Client: What is the starting design, and how does it sit on its target?

Consultant: It is a 72-residue minibinder against a thioesterase-like protein from Xanthomonadales. Its second strand pairs with the target's sheet, with its other strands and two helices making contacts on either side. Every structure and outcome here is a computed prediction, and none has been confirmed by experiment.

Target sequence: MTLPDTPLLARQLIQFMRSTIPLAKAMDLQLGGHDADSLTLFAPLQPNINDKGCAFGGSLVSVMTLSGWALVELALRQRGDDCDVFVGESTVRYLSPVWADFTSVARLPVDVGWAGFFRSLDSRGKARIEVSCVIPGDSGKPAATLIARFVAKRRAASAAVAGGTH

Starting binder: MKKEKFVELIIRFTKGGKTKTLSASYELEQMKKYNITVESFAKTMVKVYKDQLDPEFAEGADVEVEKRIVED

Co-folded model of the target and the binder:
Amino acid sequence: MTLPDTPLLARQLIQFMRSTIPLAKAMDLQLGGHDADSLTLFAPLQPNINDKGCAFGGSLVSVMTLSGWALVELALRQRGDDCDVFVGESTVRYLSPVWADFTSVARLPVDVGWAGFFRSLDSRGKARIEVSCVIPGDSGKPAATLIARFVAKRRAASAAVAGGTH
Amino acid sequence: MKKEKFVELIIRFTKGGKTKTLSASYELEQMKKYNITVESFAKTMVKVYKDQLDPEFAEGADVEVEKRIVED
Repeated sequence: MTLPDTPLLARQLIQFMRSTIPLAKAMDLQLGGHDADSLTLFAPLQPNINDKGCAFGGSLVSVMTLSGWALVELALRQRGDDCDVFVGESTVRYLSPVWADFTSVARLPVDVGWAGFFRSLDSRGKARIEVSCVIPGDSGKPAATLIARFVAKRRAASAAVAGGTH
Repeated sequence: MKKEKFVELIIRFTKGGKTKTLSASYELEQMKKYNITVESFAKTMVKVYKDQLDPEFAEGADVEVEKRIVED
């Protein structure tokens, strides 16, 4: 059985994000990289500057949140799951100014995997997963970090099929 | 409606028989708009990913970057 080409699927997801979320287009988010447990977004500095010429904090938290969202959404699309994905609680830390084009690396925390997430989705039509996002700074230290929980909810028709009744 | 052109990067880190691969892309018209070159985008993404790898693997790893133009 042939699965969708993952690089194409990821590129299409970022185009979907840019076409449906006006602020993602305004921030000019682009695909940086991805694997099973991580996704990276790239953002140019210029459309994301603050009054001082470094990155606007609102852009930093938005790019981190969207990188986490995209990681979860890509995993769902790779399975062909039709879900809504929402961010729940998140905590952001701003550690140093960002003076150049930047990225957000979204990653599953150590010992967090997709297996439990998909089991809950399959059995209950709803699942949660924690994602860690980092904007790298100079010298290998982070400039900003975010920890967030994402919630995936299978759309009603899909949930009815998956829910099965006995 | 015009098709969008992208540069696609395939970045491979290889050491000790192990390979780590990622892909990145940037829309070409937006690169011009923000004065981002293919070379600067590649340099940025190589550094970002290298800094996220296991230090023992990353130190001394061979890095290959394949660049191609794609349309979607």

The pairing runs along target L31 to G33. On one side, binder F6, E8, E27 and D72 meet a target helix bearing R11, Q15 and R18. On the other, binder Y26, Y34, I36 and F41 gather around target D28 and F42. Each variant is compared with the parent sequence, meaning the best design so far.

Client: What does the swap Y26V do to the binder?

Consultant: Y26, on the pairing strand, hydrogen-bonds to target D28 and rests against target Q30 and F42. The swap is predicted to weaken binding sharply and is dropped. The binder can no longer be placed reliably, perhaps because valine is too short to cover that surface.

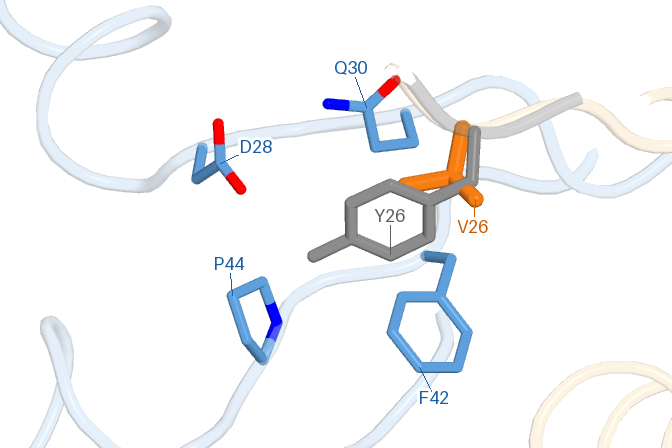
Y26V overlaid on the parent's pose, with the old side chain gray, the new one orange and target D28, Q30, F42 and P44 blue. The close-ups each come from a single predicted structure, whose polar contacts are dashed; the description keeps to bonds found in a majority of the models.

Client: And Y26Q?

Consultant: Glutamine replaces the same ring beside target D28, Q30 and F42. This variant scores far below the parent sequence, with an uncertain placement, so tyrosine stays. Glutamine can hydrogen-bond, which suggests that what it lacks is the broad aromatic face.

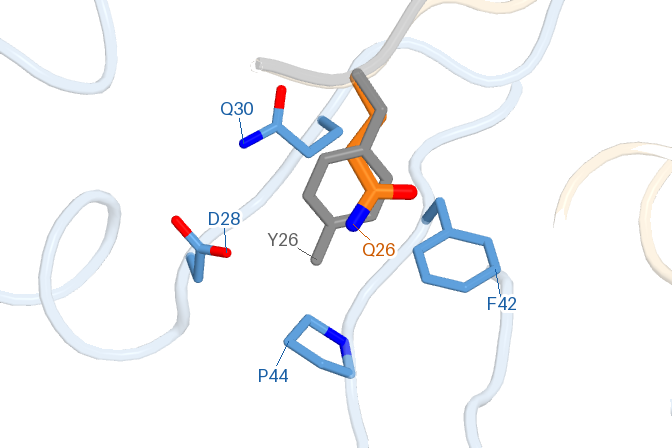
Y26Q overlaid on the parent's pose, with target D28, Q30, F42 and P44.

Client: What about Y26L, Y34H and M45T together?

Consultant: Besides Y26, these replace first-helix Y34, which lies against target D28, P44, Q46 and P47, and second-helix M45, which touches target G32. Binding is predicted to weaken greatly, and none is kept. No dependable arrangement emerges, and the three effects cannot be separated.

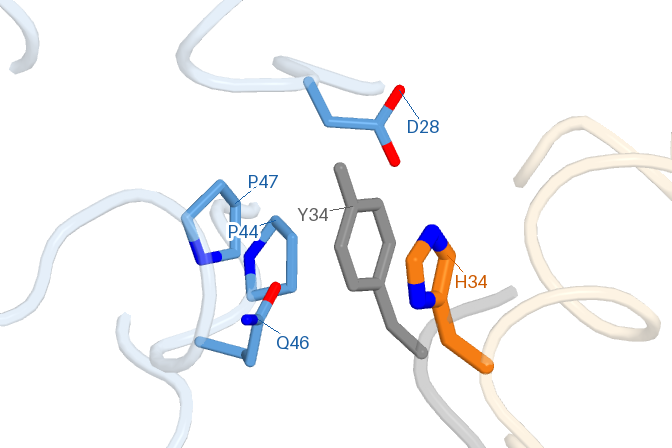
Y34H overlaid on the parent's pose, with target D28, P44, Q46 and P47.

Client: How does Q30R fare?

Consultant: The binder's Q30, in its first helix, touches and hydrogen-bonds to target D28. Arginine is predicted to strengthen binding, and this variant becomes the parent sequence. It forms a salt bridge with D28, which probably outweighs its closeness to the positive target R18. The hydrogen bond to D28 also passes from binder Y26 to Y34, so that particular tyrosine bond seems dispensable.

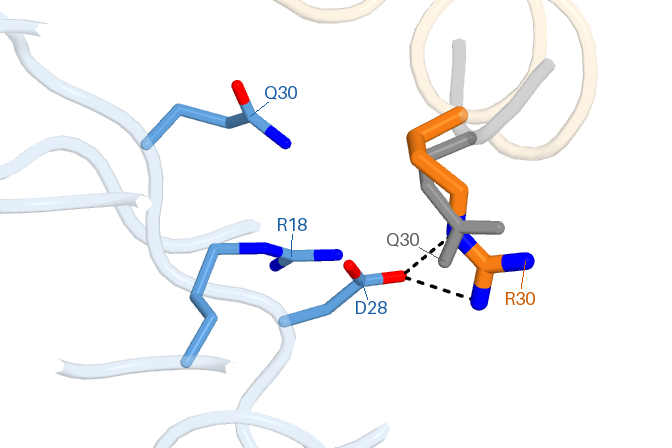
Q30R with target R18, D28 and Q30.

Client: What happens with K20A, Y26T and Q52E?

Consultant: In the parent, second-strand K20 forms a salt bridge with target D35, Y26 covers target Q30 and F42, and second-helix Q52 touches target V105. The trio scores far below the parent and is discarded, with no trustworthy binding position. Losing the ring at 26 could be enough, though it is not isolated here.

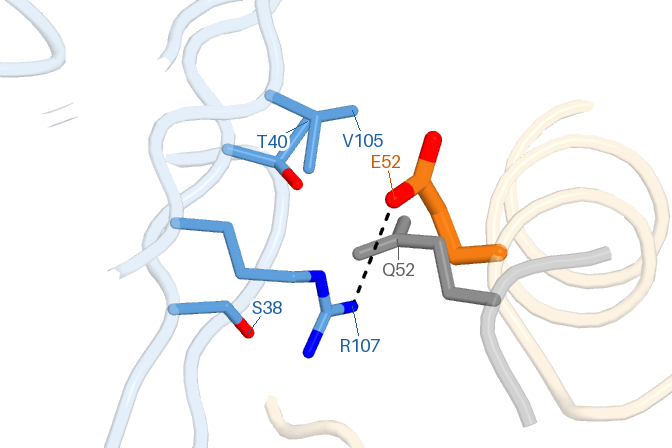
Q52E with target S38, T40, V105 and R107.

Client: And E27S alone?

Consultant: Binder E27, on the pairing strand, makes a salt bridge with target R18 and a backbone hydrogen bond to target Q30. Serine is predicted to weaken binding severely, so glutamate remains. The complex becomes uncertain, plausibly because a short, neutral side chain cannot replace that charge pair.

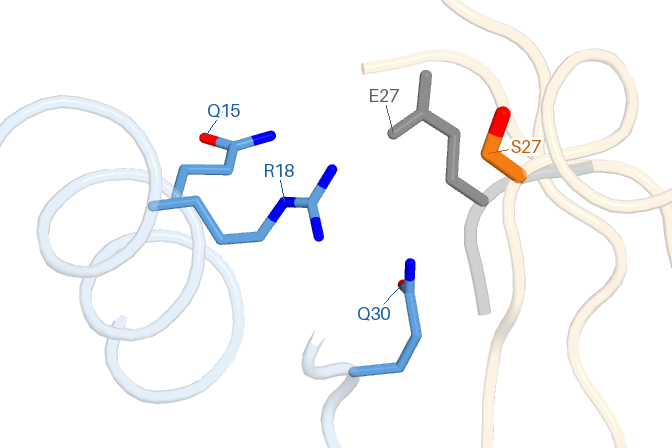
E27S with target Q15, R18 and Q30.

Client: What does S23F change?

Consultant: Binder S23, on the same strand, touches target P7 and pairs backbone to backbone with target H34. Phenylalanine scores above the parent and is carried forward. It keeps both interactions and also lies against H34, while binder T44 loses touch with target F42. The ring likely helps by covering proline and histidine surfaces that serine leaves open.

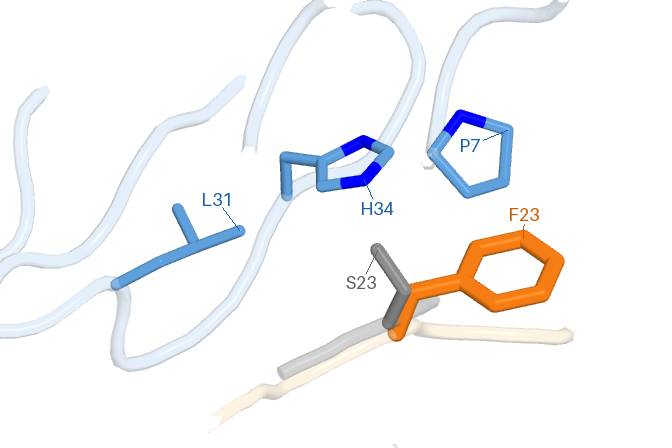
S23F with target P7, L31 and H34.

Client: What about L22M, S25R and Q52N?

Consultant: Binder L22 touches target D35, while S25 touches target R11 and pairs with the backbone of target L31. Binder Q52 meets target V105 and hydrogen-bonds to target R107. Together the swaps are predicted to weaken binding drastically, and all are dropped. The placement is unreliable. An arginine beside target R11 could be repelled, but either other swap may contribute.

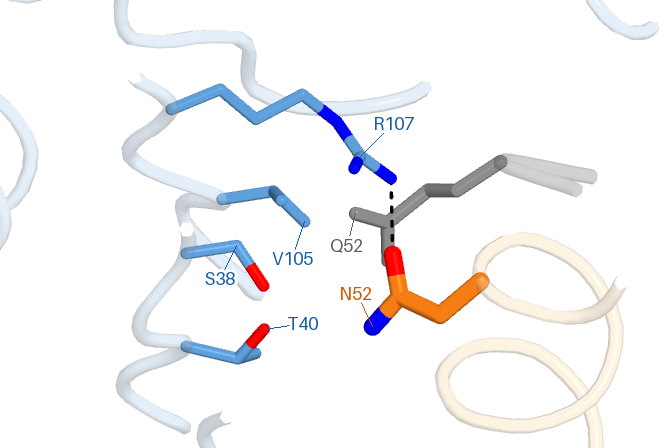
Q52N with target S38, T40, V105 and R107.

Client: And F6R, E27Q and D72N?

Consultant: First-strand F6 lies against target R11 and Q15, while binder E27 and the terminal D72 form salt bridges with target R18 and R11, respectively. This variant scores far below the parent and is set aside, with no settled complex. Removing two acids and adding a base probably suits that positive helix poorly, though no single swap can be blamed.

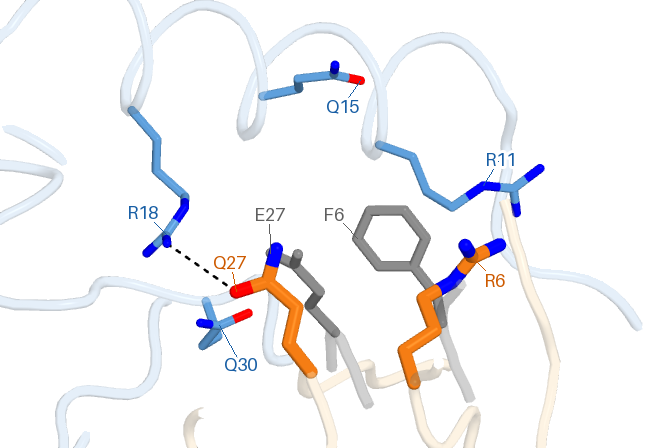
F6R and E27Q with target R11, Q15, R18 and Q30.

Client: How do F41R, M45K and D72E do?

Consultant: In the binder's second helix, F41 touches target F42 and M45 touches target G32, while binder D72 pairs with target R11. The combination is predicted to weaken binding heavily and is not kept. Its position on the target is unclear. Two charges in a nonpolar patch may be costly, but the longer acid could matter too.

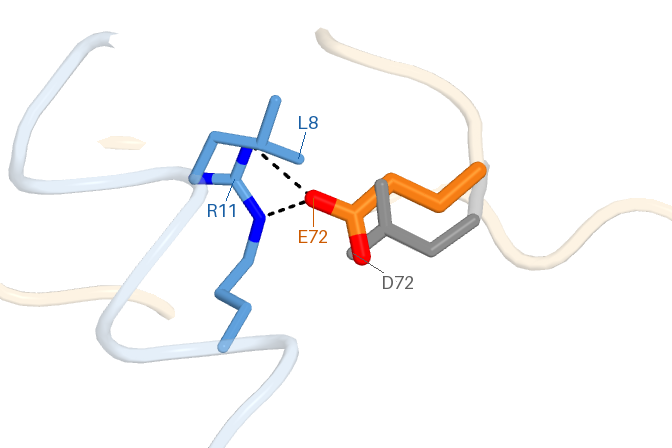
D72E with target L8 and R11.

Client: What about E8Q, S25R and I36F?

Consultant: First-strand E8 forms a salt bridge with target R11, binder S25 sits by target R11 and L31, and the binder's loop residue I36 touches target F42. The variant scores far below the parent, which stands. No reliable fit appears. Less negative and more positive charge around R11 is one possible cause, and crowding by the new phenylalanine is another.

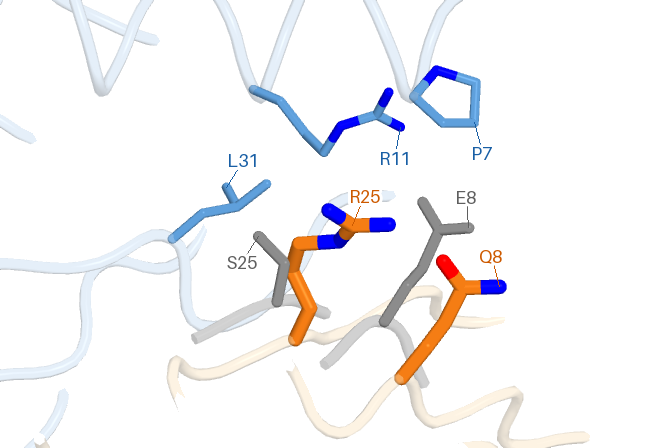
S25R and E8Q with target P7, R11 and L31.

Client: And S25I by itself?

Consultant: The serine touches target R11 and shares a backbone hydrogen bond with target L31. Isoleucine is predicted to weaken binding markedly and is dropped, although it retains both interactions. Elsewhere, some contacts form and others go, including binder F6 against target R11 and binder Y34's hydrogen bond to target D28. A bulky, branched side chain may disturb its neighbours, but the contacts do not fully explain the drop.

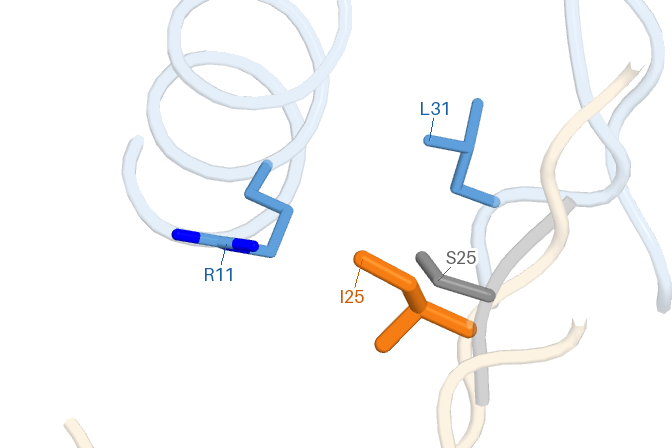
S25I with target R11 and L31.

Client: What happens with S25P, R30G and F41I?

Consultant: These replace that same serine, the binder arginine lying between target D28 and R18, and the binder phenylalanine touching target F42. The variant scores above the parent and becomes the new parent sequence.

Binder P25 nestles against target R11 and L31 without the backbone hydrogen bond, G30 only grazes target Q30, and I41 still meets target F42. Binder E4 now touches target Q15 and forms a salt bridge with target R18, and binder F6 reaches target I14. A closer fit to the target helix may outweigh the lost bonds, but the credit belongs to the set.

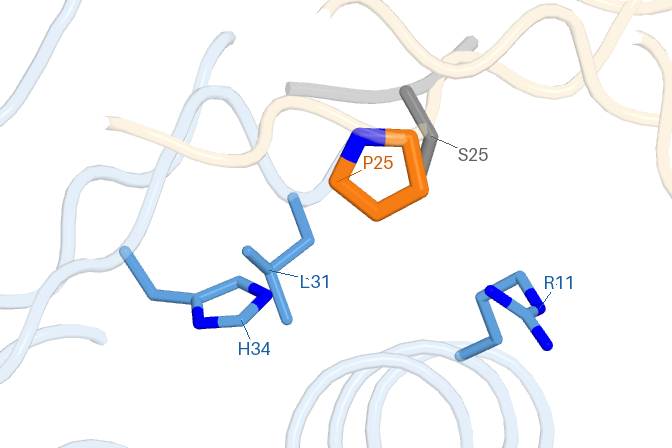
S25P with target R11, L31 and H34.

Client: What does D72E do on its own?

Consultant: The terminal aspartate lies against target R11, forms a salt bridge with it and hydrogen-bonds through its backbone to target Q15. Glutamate is predicted to weaken binding substantially, so aspartate stays. Those interactions survive, and a contact with target L8 is added. Target R18 changes partner from binder E4 to E27, and binder Y49 loses a contact with target D35. Length seems to matter as well as charge, though these small changes leave the large loss unexplained.

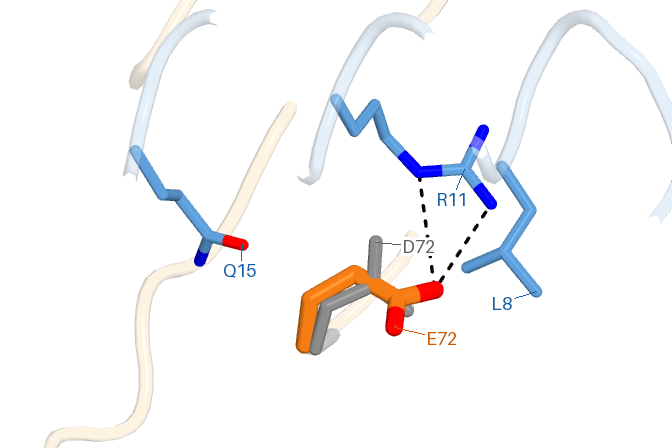
D72E with target L8, R11 and Q15.

Client: And Y34K?

Consultant: Binder Y34 hydrogen-bonds to target D28 and lies across target P44, Q46 and P47. Lysine scores below the parent and is not kept. It finds no lasting partner, even with acidic D28 available, and the binder moves, separating its E4 from target Q15 and R18. The flat ring probably anchors this end in a way a flexible chain cannot.

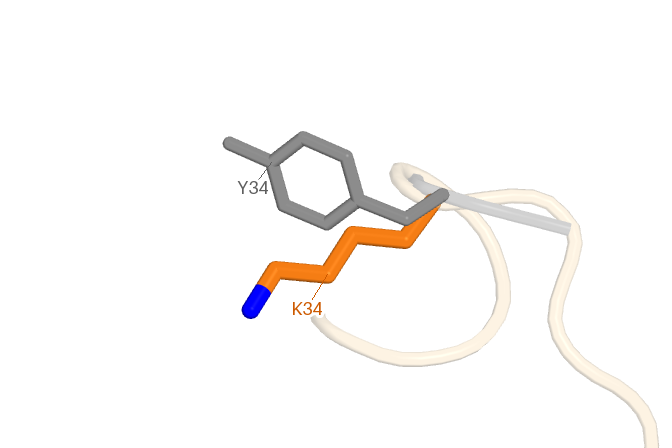
Y34K with the old binder overlaid on the new pose, where no target residue is close enough to be drawn.

Client: What about P25A?

Consultant: Binder P25 rests against target R11 and L31. Alanine is predicted to weaken binding, so proline remains. Alanine keeps both contacts and restores the backbone hydrogen bond to L31, but binder F6 leaves target I14 and binder Y26 loses a hydrogen bond to the backbone of target G32. Proline's compact, rigid ring may hold the strand in a shape that suits its neighbours.

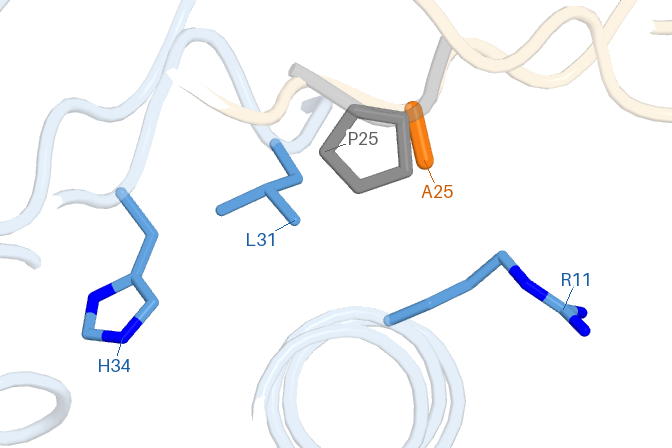
P25A with target R11, L31 and H34.

Client: How does M45A fare?

Consultant: In this parent, binder M45 touches target G32 and T40. The variant scores about level with the parent and is not adopted. Alanine only brushes G32, which suggests that the long side chain contributes little here.

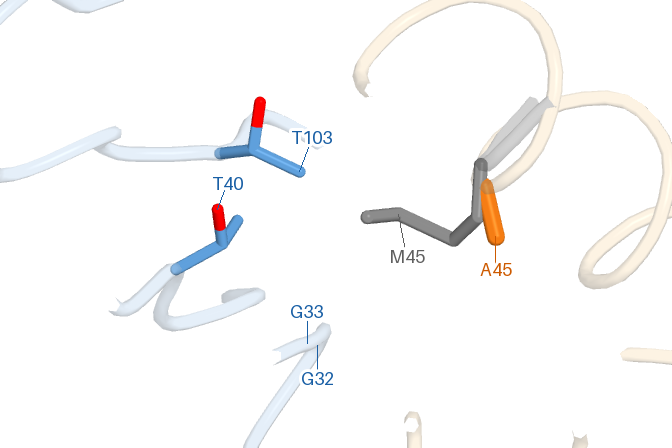
M45A with target G32, G33, T40 and T103.

Client: And Y26W?

Consultant: Binder Y26 now covers target Q30, G32 and F42 and hydrogen-bonds to the G32 backbone. Tryptophan leaves predicted binding essentially unchanged, and the parent keeps tyrosine. The new ring makes all the same contacts, though binder E4 loses its hydrogen bond to target Q15. Set beside valine and glutamine, this suggests that a large aromatic is what the site needs.

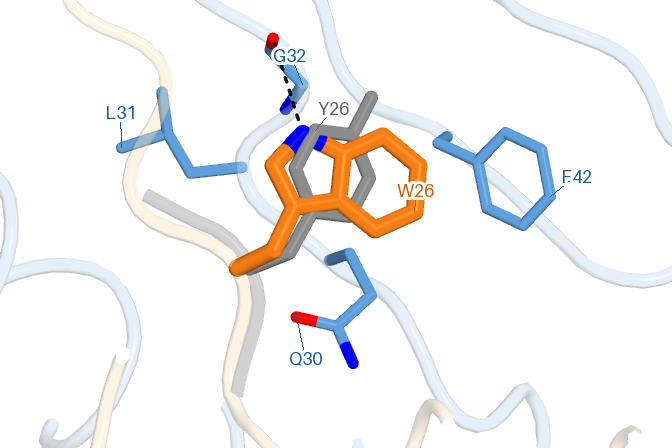
Y26W with target Q30, L31, G32 and F42.

Client: What about F23N, E27Y and M31S?

Consultant: Binder F23 lies against target P7 and H34, E27 holds target Q30 through a backbone hydrogen bond, and first-helix M31 just grazes that same Q30. The variant scores below the parent and is dropped.

The binder settles differently, with its N23 lacking a consistent contact and its S31 skimming target D28. Binder Y27 keeps the backbone bond and spreads across target R11, I14, Q15 and R18, while binder E4 and F6 lose contacts with that helix. Losing the ring at 23 may outweigh those gains, though the swaps are not separated.

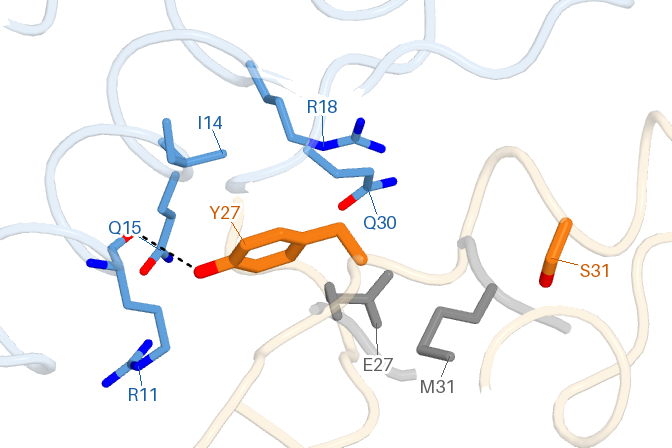
E27Y and M31S with target R11, I14, Q15, R18 and Q30.

Client: Which design comes out best overall?

Consultant: The one carrying S23F, S25P, Q30G and F41I relative to the start. It scores far above the starting design, and its interface is predicted with confidence.

Final binder: MKKEKFVELIIRFTKGGKTKTLFAPYELEGMKKYNITVESIAKTMVKVYKDQLDPEFAEGADVEVEKRIVED

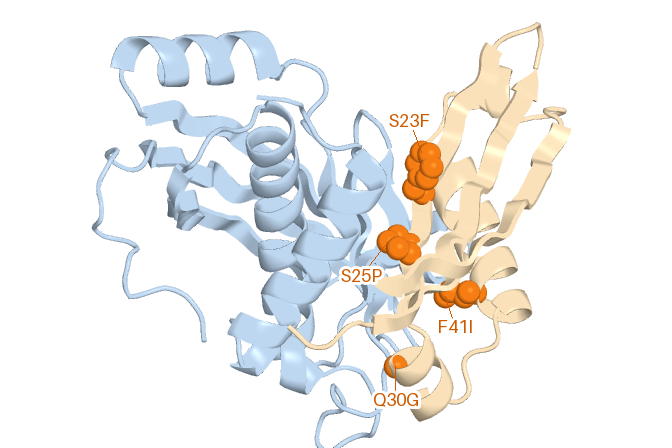
The final complex, with the target pale blue, the binder pale orange and side chains that differ from the start as orange spheres.

Client: So what does this target want from a binder?

Consultant: The predictions favor a strand running along target Q30 to H34, supported by rings. On the binder, that means phenylalanine at 23 against target P7 and H34, tyrosine or tryptophan at 26 against target Q30, G32 and F42, and tyrosine at 34 over target D28 and the P44 to P47 loop. At binder position 25, proline is favored over alanine, and serine over isoleucine.

Facing target R11 and R18, the best design carries acids at binder positions 4, 8, 27 and 72, with F6 against the same helix. Single swaps support glutamate over serine at 27 and aspartate over glutamate at 72, while the evidence for the others is indirect. Binder position 45 tolerates alanine, and position 30 appears in improved designs as either arginine or glycine.

The predictions argue against removing the aromatic anchors, putting branched bulk at 25 or lengthening the acid at 72. Added positive charge near target R11 also looks unfavorable, although that rests only on combined swaps.